# Fitting a helical minibinder to TsaE

The surface in question on TsaE, a tRNA threonylcarbamoyladenosine biosynthesis protein from the Bacteroidota/Chlorobiota group, takes in its first strand, the neighboring helix and its C-terminal end. The binder has 92 residues and two main helices. Nothing here is measured: the structures are computed, and each change in binding reflects how a structure prediction model rates that variant's interface.

Target sequence: MIIYTNSEEETIHTAEKFAAGLTPGDIVALYGDLGTGKTEFTKGICNYFGVEEIVTSPTFTIVNKYNAKINKKPLTIYHIDLYRLEKEAELLEIGFNEYLNDDEAITIIEWSDRTNQIPTRSIKVKIMYKPDEDDFRIIEIIHPELEEIGV

Starting binder: GEADERDDERLRELLRLFERLQEEFRRFLERFARARERGKLSARQDRRYRAYFNLFSPYIEEFFQSLQRLLRRRRRRRAASSASSDSSSSSQ

The two are predicted to dock like this:
């Protein structure tokens, strides 16, 4: 499914609406070039779940952990940025699979194209810009569970 | 002019994008309807379908309204341009 946005605010708002379909254990894999709005989309998800911490991409720390809420109950959001990933072995060092297997958390992964270890069950969000249109974004959402229903 | 050509190209692109959006949403609705008929939606899946519907349905409507506004503005500009030409003729 494709959505077009014309501002950073619209991208954040789109992500807030998208987040309504998320539950603990979900993985959101973000794809897109530098400056396309992956962190803005992450902010929208975090806003929906009541995160009050400052949401910034953890490019150097690799993983941030936010305290969130779902239906008034505690929820953890892991925010992972794979931009600096050079070797697959580094995923083991950060405990990547342990984040992915946490049924009580939502995991958001920026730069998901840096590894082939993104689970097929992940919800993929691809953000593209159009040259010469600074604020225009194309957001493609691929939700494998919804694609499988009705087969 | 050049501004008119850029407006025309932008409008054609937006119409192509709207057609893609409508087709994808139609396919989504068909999958959802089929799954409901078979009784194969878990509570989690039903919640996700409803959230996805609530994301896209108003977005499609707003996109369509934006296109209608652009089409009305383009018709007004073309009508104004023709009226200037006709005005020149009718003064004879």
């Amino acid at each position: 499914m494709i959505i077009y946005t014309n501002s950073e605010e619209e991208t954040i708002h789109t992500a807030e609406k998208f987040a309504a379909g998320l539950t603990p254990g979900d993985i959101v894999a973000l794809y897109g070039d530098l400056g396309t709005g992956k962190t803005e989309f992450t902010k929208g998800i975090c806003n929906y779940f009541g995160v009050e911490e400052i949401v910034t991409s953890p490019t150097f720390t690799i993983v941030n952990k936010y305290n969130a809420k779902i239906n008034k109950k505690p929820l953890t959001i892991y925010h992972i940025d794979l931009y600096r990933l050079e070797k697959e072995a580094e995923l083991l060092e950060i405990g990547f699979n342990e984040y992915l297997n946490d049924d009580e958390a939502i995991t958001i992964i920026e730069w998901s194209d840096r590894t082939n270890q993104i689970p097929t069950r992940s919800i993929k969000v691809k953000i593209m810009y159009k040259p010469d249109e600074d604020d225009f974004r194309i957001i493609e959402i691929i939700h494998p569970e919804l694609e499988e229903i009705g087969v | 002019g050049e501004a008119d050509e850029r407006d025309d190209e932008r409008l054609r692109e937006l119409l192509r994008l709207f057609e893609r959006l409508q087709e994808e949403f139609r396919r989504f609705l068909e999958r959802f309807a089929r799954a409901r008929e078979r009784g194969k939606l878990s509570a989690r899946q039903d919640r996700r379908y409803r959230a996805y519907f609530n994301l896209f349905s108003p977005y499609i409507e707003e996109f369509f309204q934006s296109l209608q506004r652009l089409l009305r503005r383009r018709r007004r500009r073309r009508a104004a341009s023709s009226a200037s030409s006709d005005s020149s003729s009718s003064s004879q």

Every mutation is in the binder, and each trial is compared with the template, the best design so far. The starting design has no reliably predicted position on the target.

## 1. What does Y59L do?

Trading this helix 2 tyrosine for leucine is predicted to make binding worse. An aromatic ring and its hydroxyl go, but neither design docks convincingly, so no contact explains the drop.

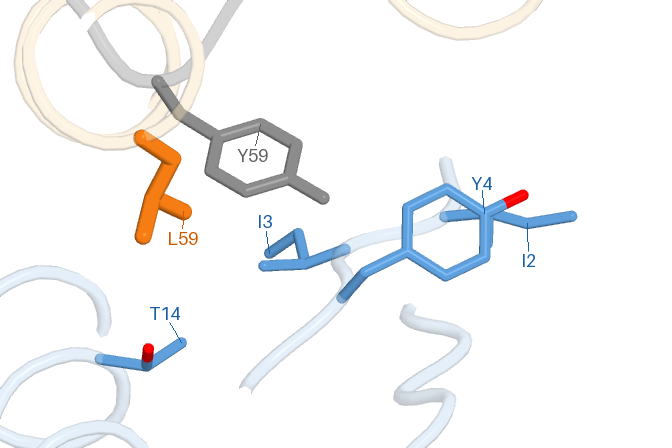
Y59L near target I2, I3, Y4 and T14, with the old side chain gray, the new one orange and target residues blue. Throughout, dashed lines are the polar contacts of just the one model drawn; only those that persist from model to model count as bonds in the text.

## 2. What about L14A?

Predicted binding stays about the same. Shortening this helix 1 leucine leaves the placement uncertain, and the template stands.

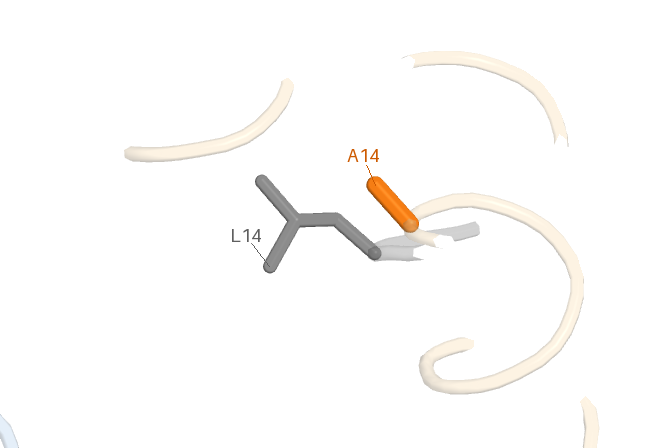
L14A, with no target residue close enough to draw.

## 3. How do R47E, A51Q and Y59F fare?

This variant is predicted to bind worse. Helix 2 has a charge reversed, gains a polar side chain and loses a hydroxyl, still without settling on the target.

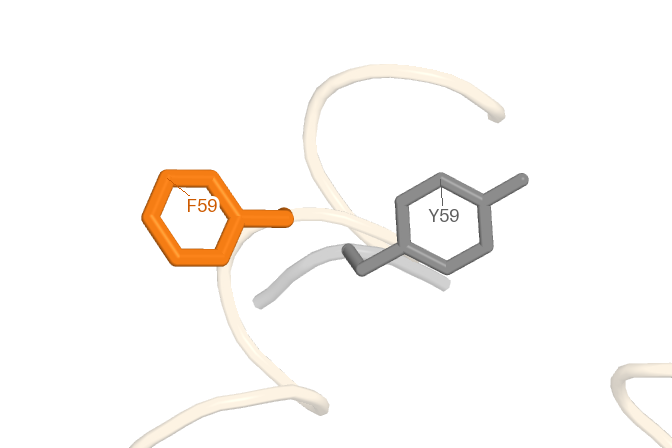
Y59F, with the old binder overlaid on the new pose and no target residue in range.

## 4. What comes of E13R, L21F, F28E and A35S?

The prediction is for worse binding. Among these helix 1 changes, a charge replaces an oily ring at position 28, but there is no dependable interface to interpret.

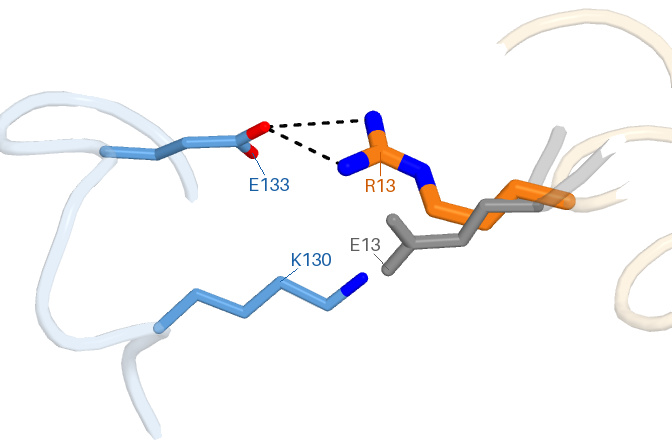
E13R near target K130 and E133.

## 5. What happens with L17A, R47K and A51V?

Binding is predicted to worsen. Helix 1 loses bulk while helix 2 swaps one positive residue for another and gains a branched side chain. Docking remains unresolved, as does the cause.

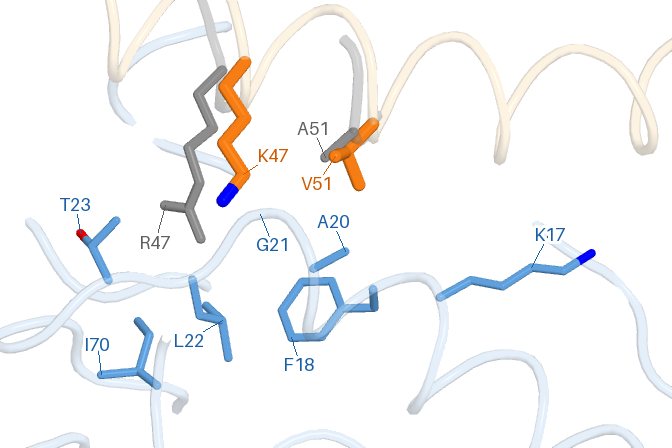
A51V and R47K near target K17, F18, A20, G21 and T23.

## 6. What do R48Q, F56Y, F63Q and L71K do?

The design is predicted to bind far better and becomes the template, now with a well-defined pose. On helix 2, Q48 rests against target H143, E145 and L146 and hydrogen bonds to the backbone of E145. Y56 lies over target M1, I2 and I3, hydrogen bonding to the backbone of I2.

Glutamine's amide and tyrosine's hydroxyl both suit exposed backbone groups. Q63 and K71 make no lasting contact, though they remove oily side chains that might favor competing poses. No single mutation can take the credit.

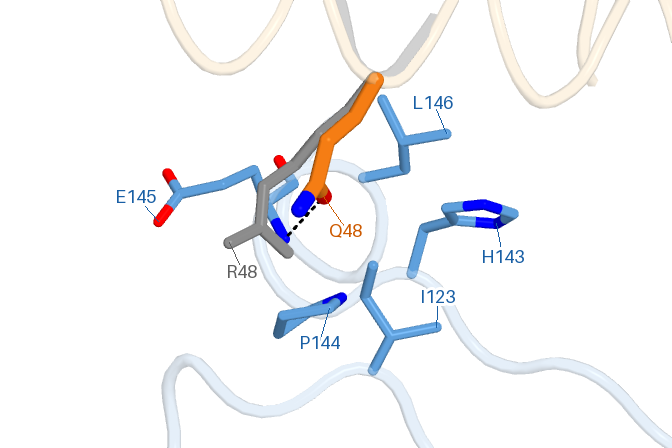
R48Q near target H143, P144, E145 and L146, with the old binder overlaid on the new pose.

## 7. How do F32Y, Y52R, L55R and Y56H fare?

Predicted binding is far worse, and the defined pose disappears. In the template, F32 only grazes target I149, but Y52 covers target M1, H143 and L146, and L55 nestles among target M1, I3, K17 and F18. Arginines probably suit this largely oily patch poorly, and histidine may not reproduce the contacts of Y56.

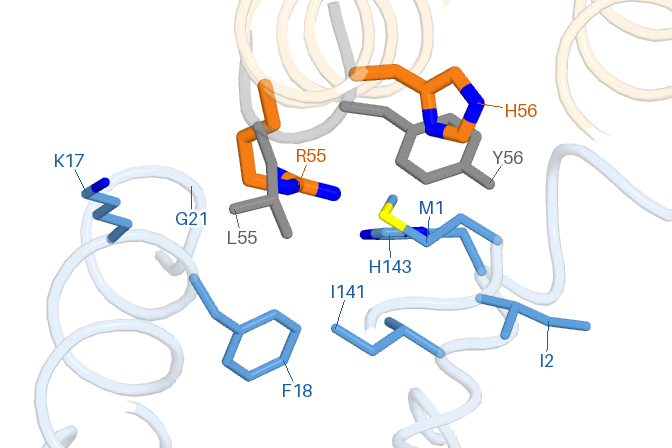
L55R and Y56H near target M1, I2, K17 and F18, with the variant overlaid on the earlier pose.

## 8. What about Q48K, L55M and Y59L?

This set is predicted to bind far worse, and the binder shifts. K48 gives up glutamine's backbone bond to target E145, pairing with target T23 and D26 instead. M55 keeps target F18 and reaches H143 but leaves M1, I3 and K17. L59 picks up those residues, yet lacks the bond Y59 makes to the backbone of target Y4. The new contacts apparently cannot replace the backbone anchors.

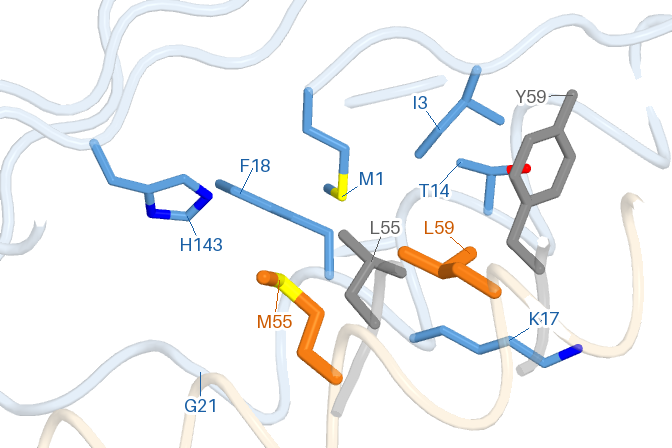
L55M and Y59L near target M1, I3, T14, K17, F18 and H143.

## 9. What comes of L17I, F18D, L21M and F28W?

The model predicts far worse binding, with a shifted pose. On helix 1, I17 extends from target Y4 to F136 and I138, M21 trades target Y4 for I3, and W28 stays on target L146. D18, like the phenylalanine before it, makes no persistent contact.

Elsewhere, binder R47 loses its salt bridge to target D26, and binder R31 its bond to the backbone of target I149. Reshaping helix 1 may pull the binder off these sites.

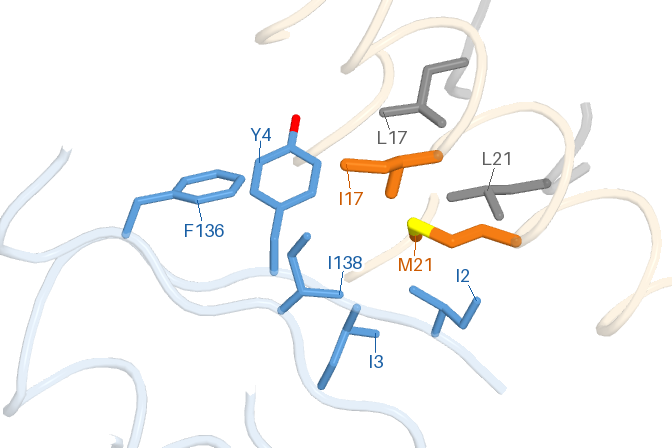
L21M and L17I near target I2, I3, Y4, F136 and I138.

## 10. What does P58G do?

It is predicted to bind better and is carried forward. Neither residue holds a contact with the target, so the effect looks indirect. Proline disrupts helices, and removing it may let helix 2 settle differently.

Binder F28 moves from target L146 to V151, where F32 joins it, and binder E62 gains a hydrogen bond to target H13. Binder R31 lets go of target I149 and G150.

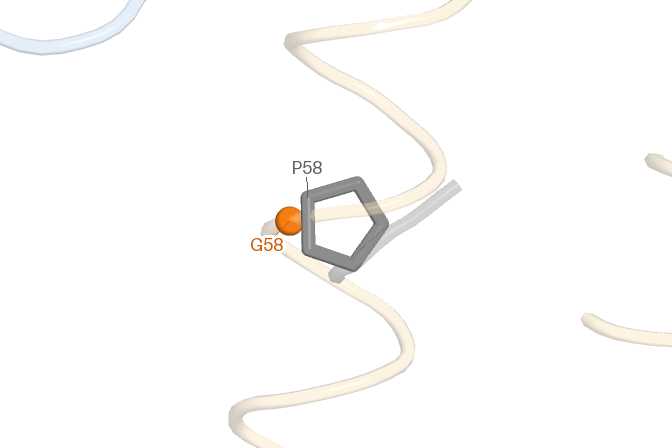
P58G, with no target residue close enough to draw.

## 11. What happens with R10I, Q48V, L55K and Y56L?

Binding is predicted to be far worse, with no reliable pose. Binder R10 has no stable contact to lose. Valine, however, lacks the amide of Q48, lysine puts a charge beside target K17, and leucine removes the ring of Y56, which now touches only target M1. Any of these could contribute.

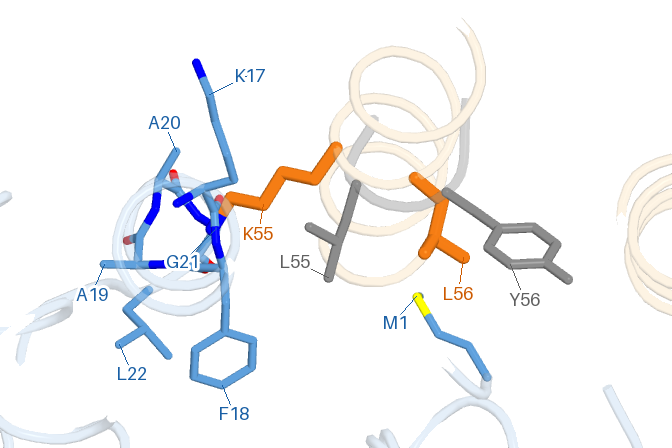
L55K and Y56L near target M1, K17, F18 and G21, with the variant overlaid on the earlier pose.

## 12. How do R10Q, L14A and E37R fare?

The variant is predicted to bind better and becomes the template. These helix 1 positions have no sustained target contact before or after, so contacts don't explain the gain. L14A alone made little difference earlier, but that design had no settled pose.

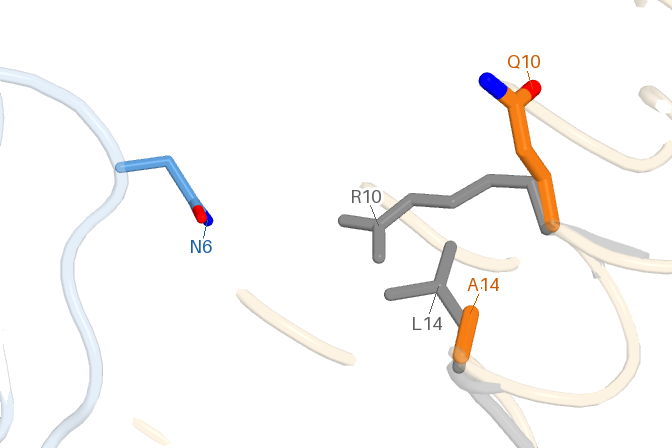
R10Q and L14A near target N6.

## 13. What about E5R, L17G, Y52L and Y59L?

Far worse binding is predicted. Position 5 stays off the interface, while G17 loses leucine's contact with target Y4. L52 keeps target M1 and H143 but not L146, and L59 keeps target I3 and adds K17 but drops the backbone bond to Y4. Binder Q48 also loses its bond to target E145. The smaller side chains seem unable to span the site.

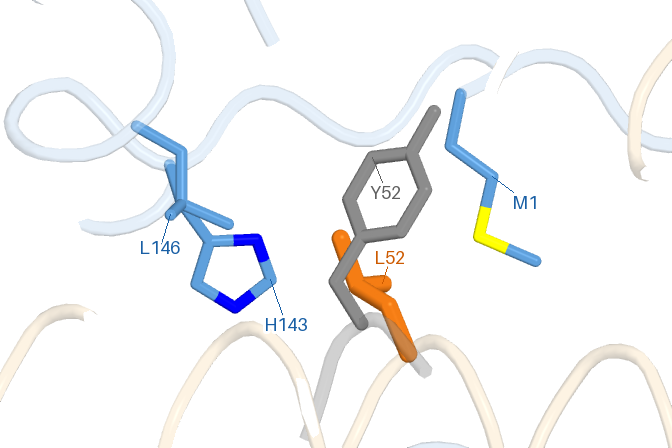
Y52L near target M1, H143 and L146.

## 14. What do Q48R, Y59F, E62Q and K71L do?

Together they are predicted to bind far worse. R48 forms salt bridges with target D26 and E145, but forfeits glutamine's bond to the E145 backbone. F59 still touches target I3 and Y4 without hydrogen bonding, Q62 loses target H13, and position 71 remains out of contact. Helix 1 also leaves target V151. Added salt bridges evidently don't guarantee a better predicted interface.

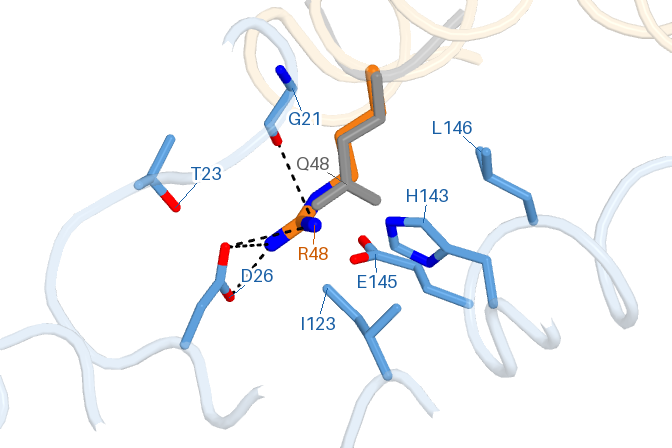
Q48R near target G21, D26, H143 and E145, with the old binder overlaid on the new pose.

## 15. What comes of Q45N, R47Q, A51D and L55F?

Predicted binding gets far worse, and the placement becomes uncertain. Asparagine shortens a side chain that rests on target E145 and I149, and Q47 lacks the charge that pairs with target D26. Aspartate may crowd target G21, where alanine sits closely, and phenylalanine may be too bulky for the site of L55.

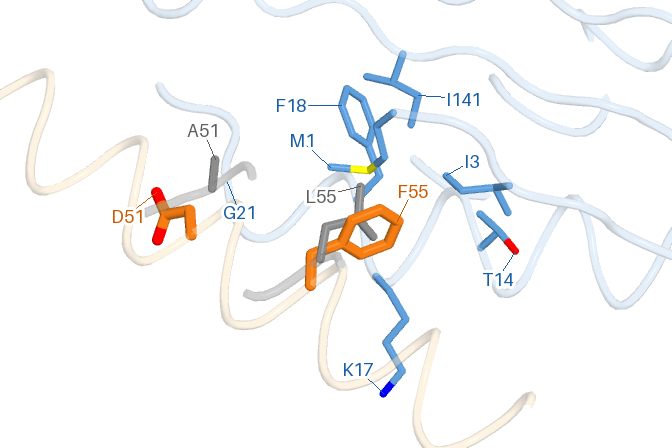
L55F and A51D near target M1, I3, K17, F18 and G21.

## 16. What happens with R31L, R44L and Q48M?

This variant is predicted to bind far worse and no longer docks convincingly. In the template, R31 leans on target V151, R44 forms a salt bridge with target E145, and Q48 bonds to that residue's backbone. Oily replacements probably leave E145 short of polar partners.

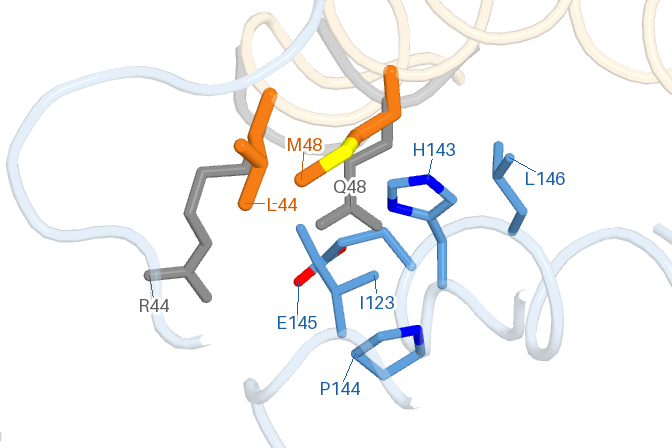
Q48M and R44L near target H143, P144, E145 and L146.

## 17. How do F28Y, R38K and Y56L fare?

Binding is predicted to be far worse, without a clear pose. F28Y adds a hydroxyl by oily target V151, R38K alters the group bonding to the backbone of target I149, and Y56L takes a ring off target M1. Even modest substitutions can be costly together, though their shares are unknown.

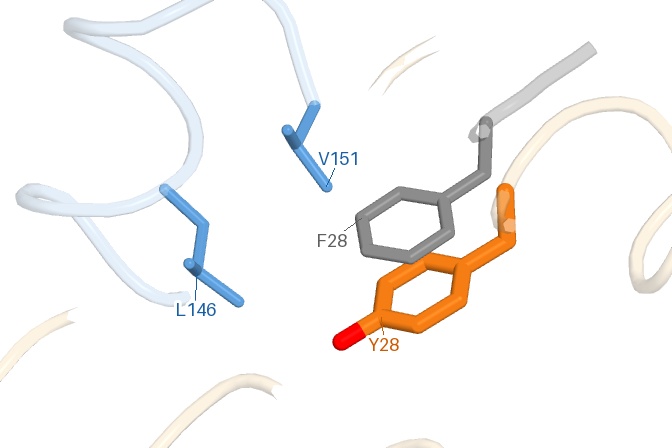
F28Y near target L146 and V151.

## 18. What about L41K, R44V and L55V?

The prediction is for far worse binding. In the binder's loop, K41 loses leucine's light touch on target I149. V44 still meets target E145 but cannot form a salt bridge, and V55 reaches only target M1, leaving I3, K17 and F18. Valine appears too short at 55 and too nonpolar at 44.

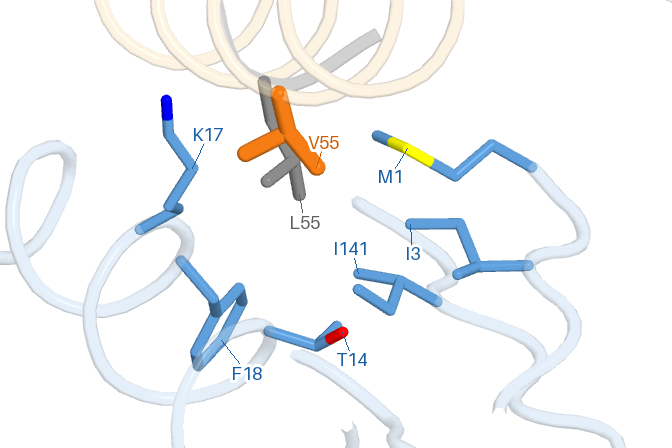
L55V near target M1, I3, K17 and F18.

## What does this target want?

The best design comes from trial 12 and is predicted to bind far better than the start. It carries R10Q, L14A, E37R, R48Q, F56Y, P58G, F63Q and L71K.

Final binder: GEADERDDEQLREALRLFERLQEEFRRFLERFARARRRGKLSARQDRQYRAYFNLYSGYIEEQFQSLQRLKRRRRRRRAASSASSDSSSSSQ

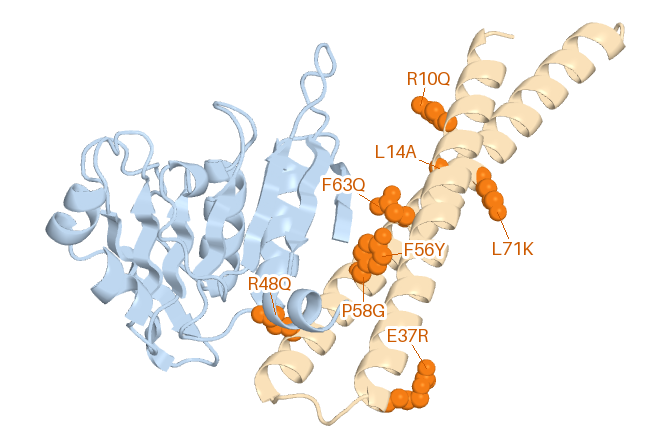
The final complex, with the target pale blue, the binder pale orange and side chains that differ from the start as orange spheres.

The predictions favor a helix 2 with an oily, aromatic center. Binder L55 fits among target M1, I3, K17 and F18, flanked by tyrosines at 52, 56 and 59, while a small A51 sits against target G21. Around that center they favor specific polar partners: binder Q48 and Y59 for the backbones of target E145 and Y4, binder R44 and R47 for the charges of target E145 and D26, and binder E62 for target H13.

Helix 1 adds L17 on target Y4, F28, R31 and F32 on target V151, and A35 and R38 at target I149.

The predictions argue against proline at binder position 58, charged or resized residues at 55, and giving up the hydrogen bonds at 48 and 59. Only the first of these is tested alone in a docked design, so the rest are inferences from combined mutations.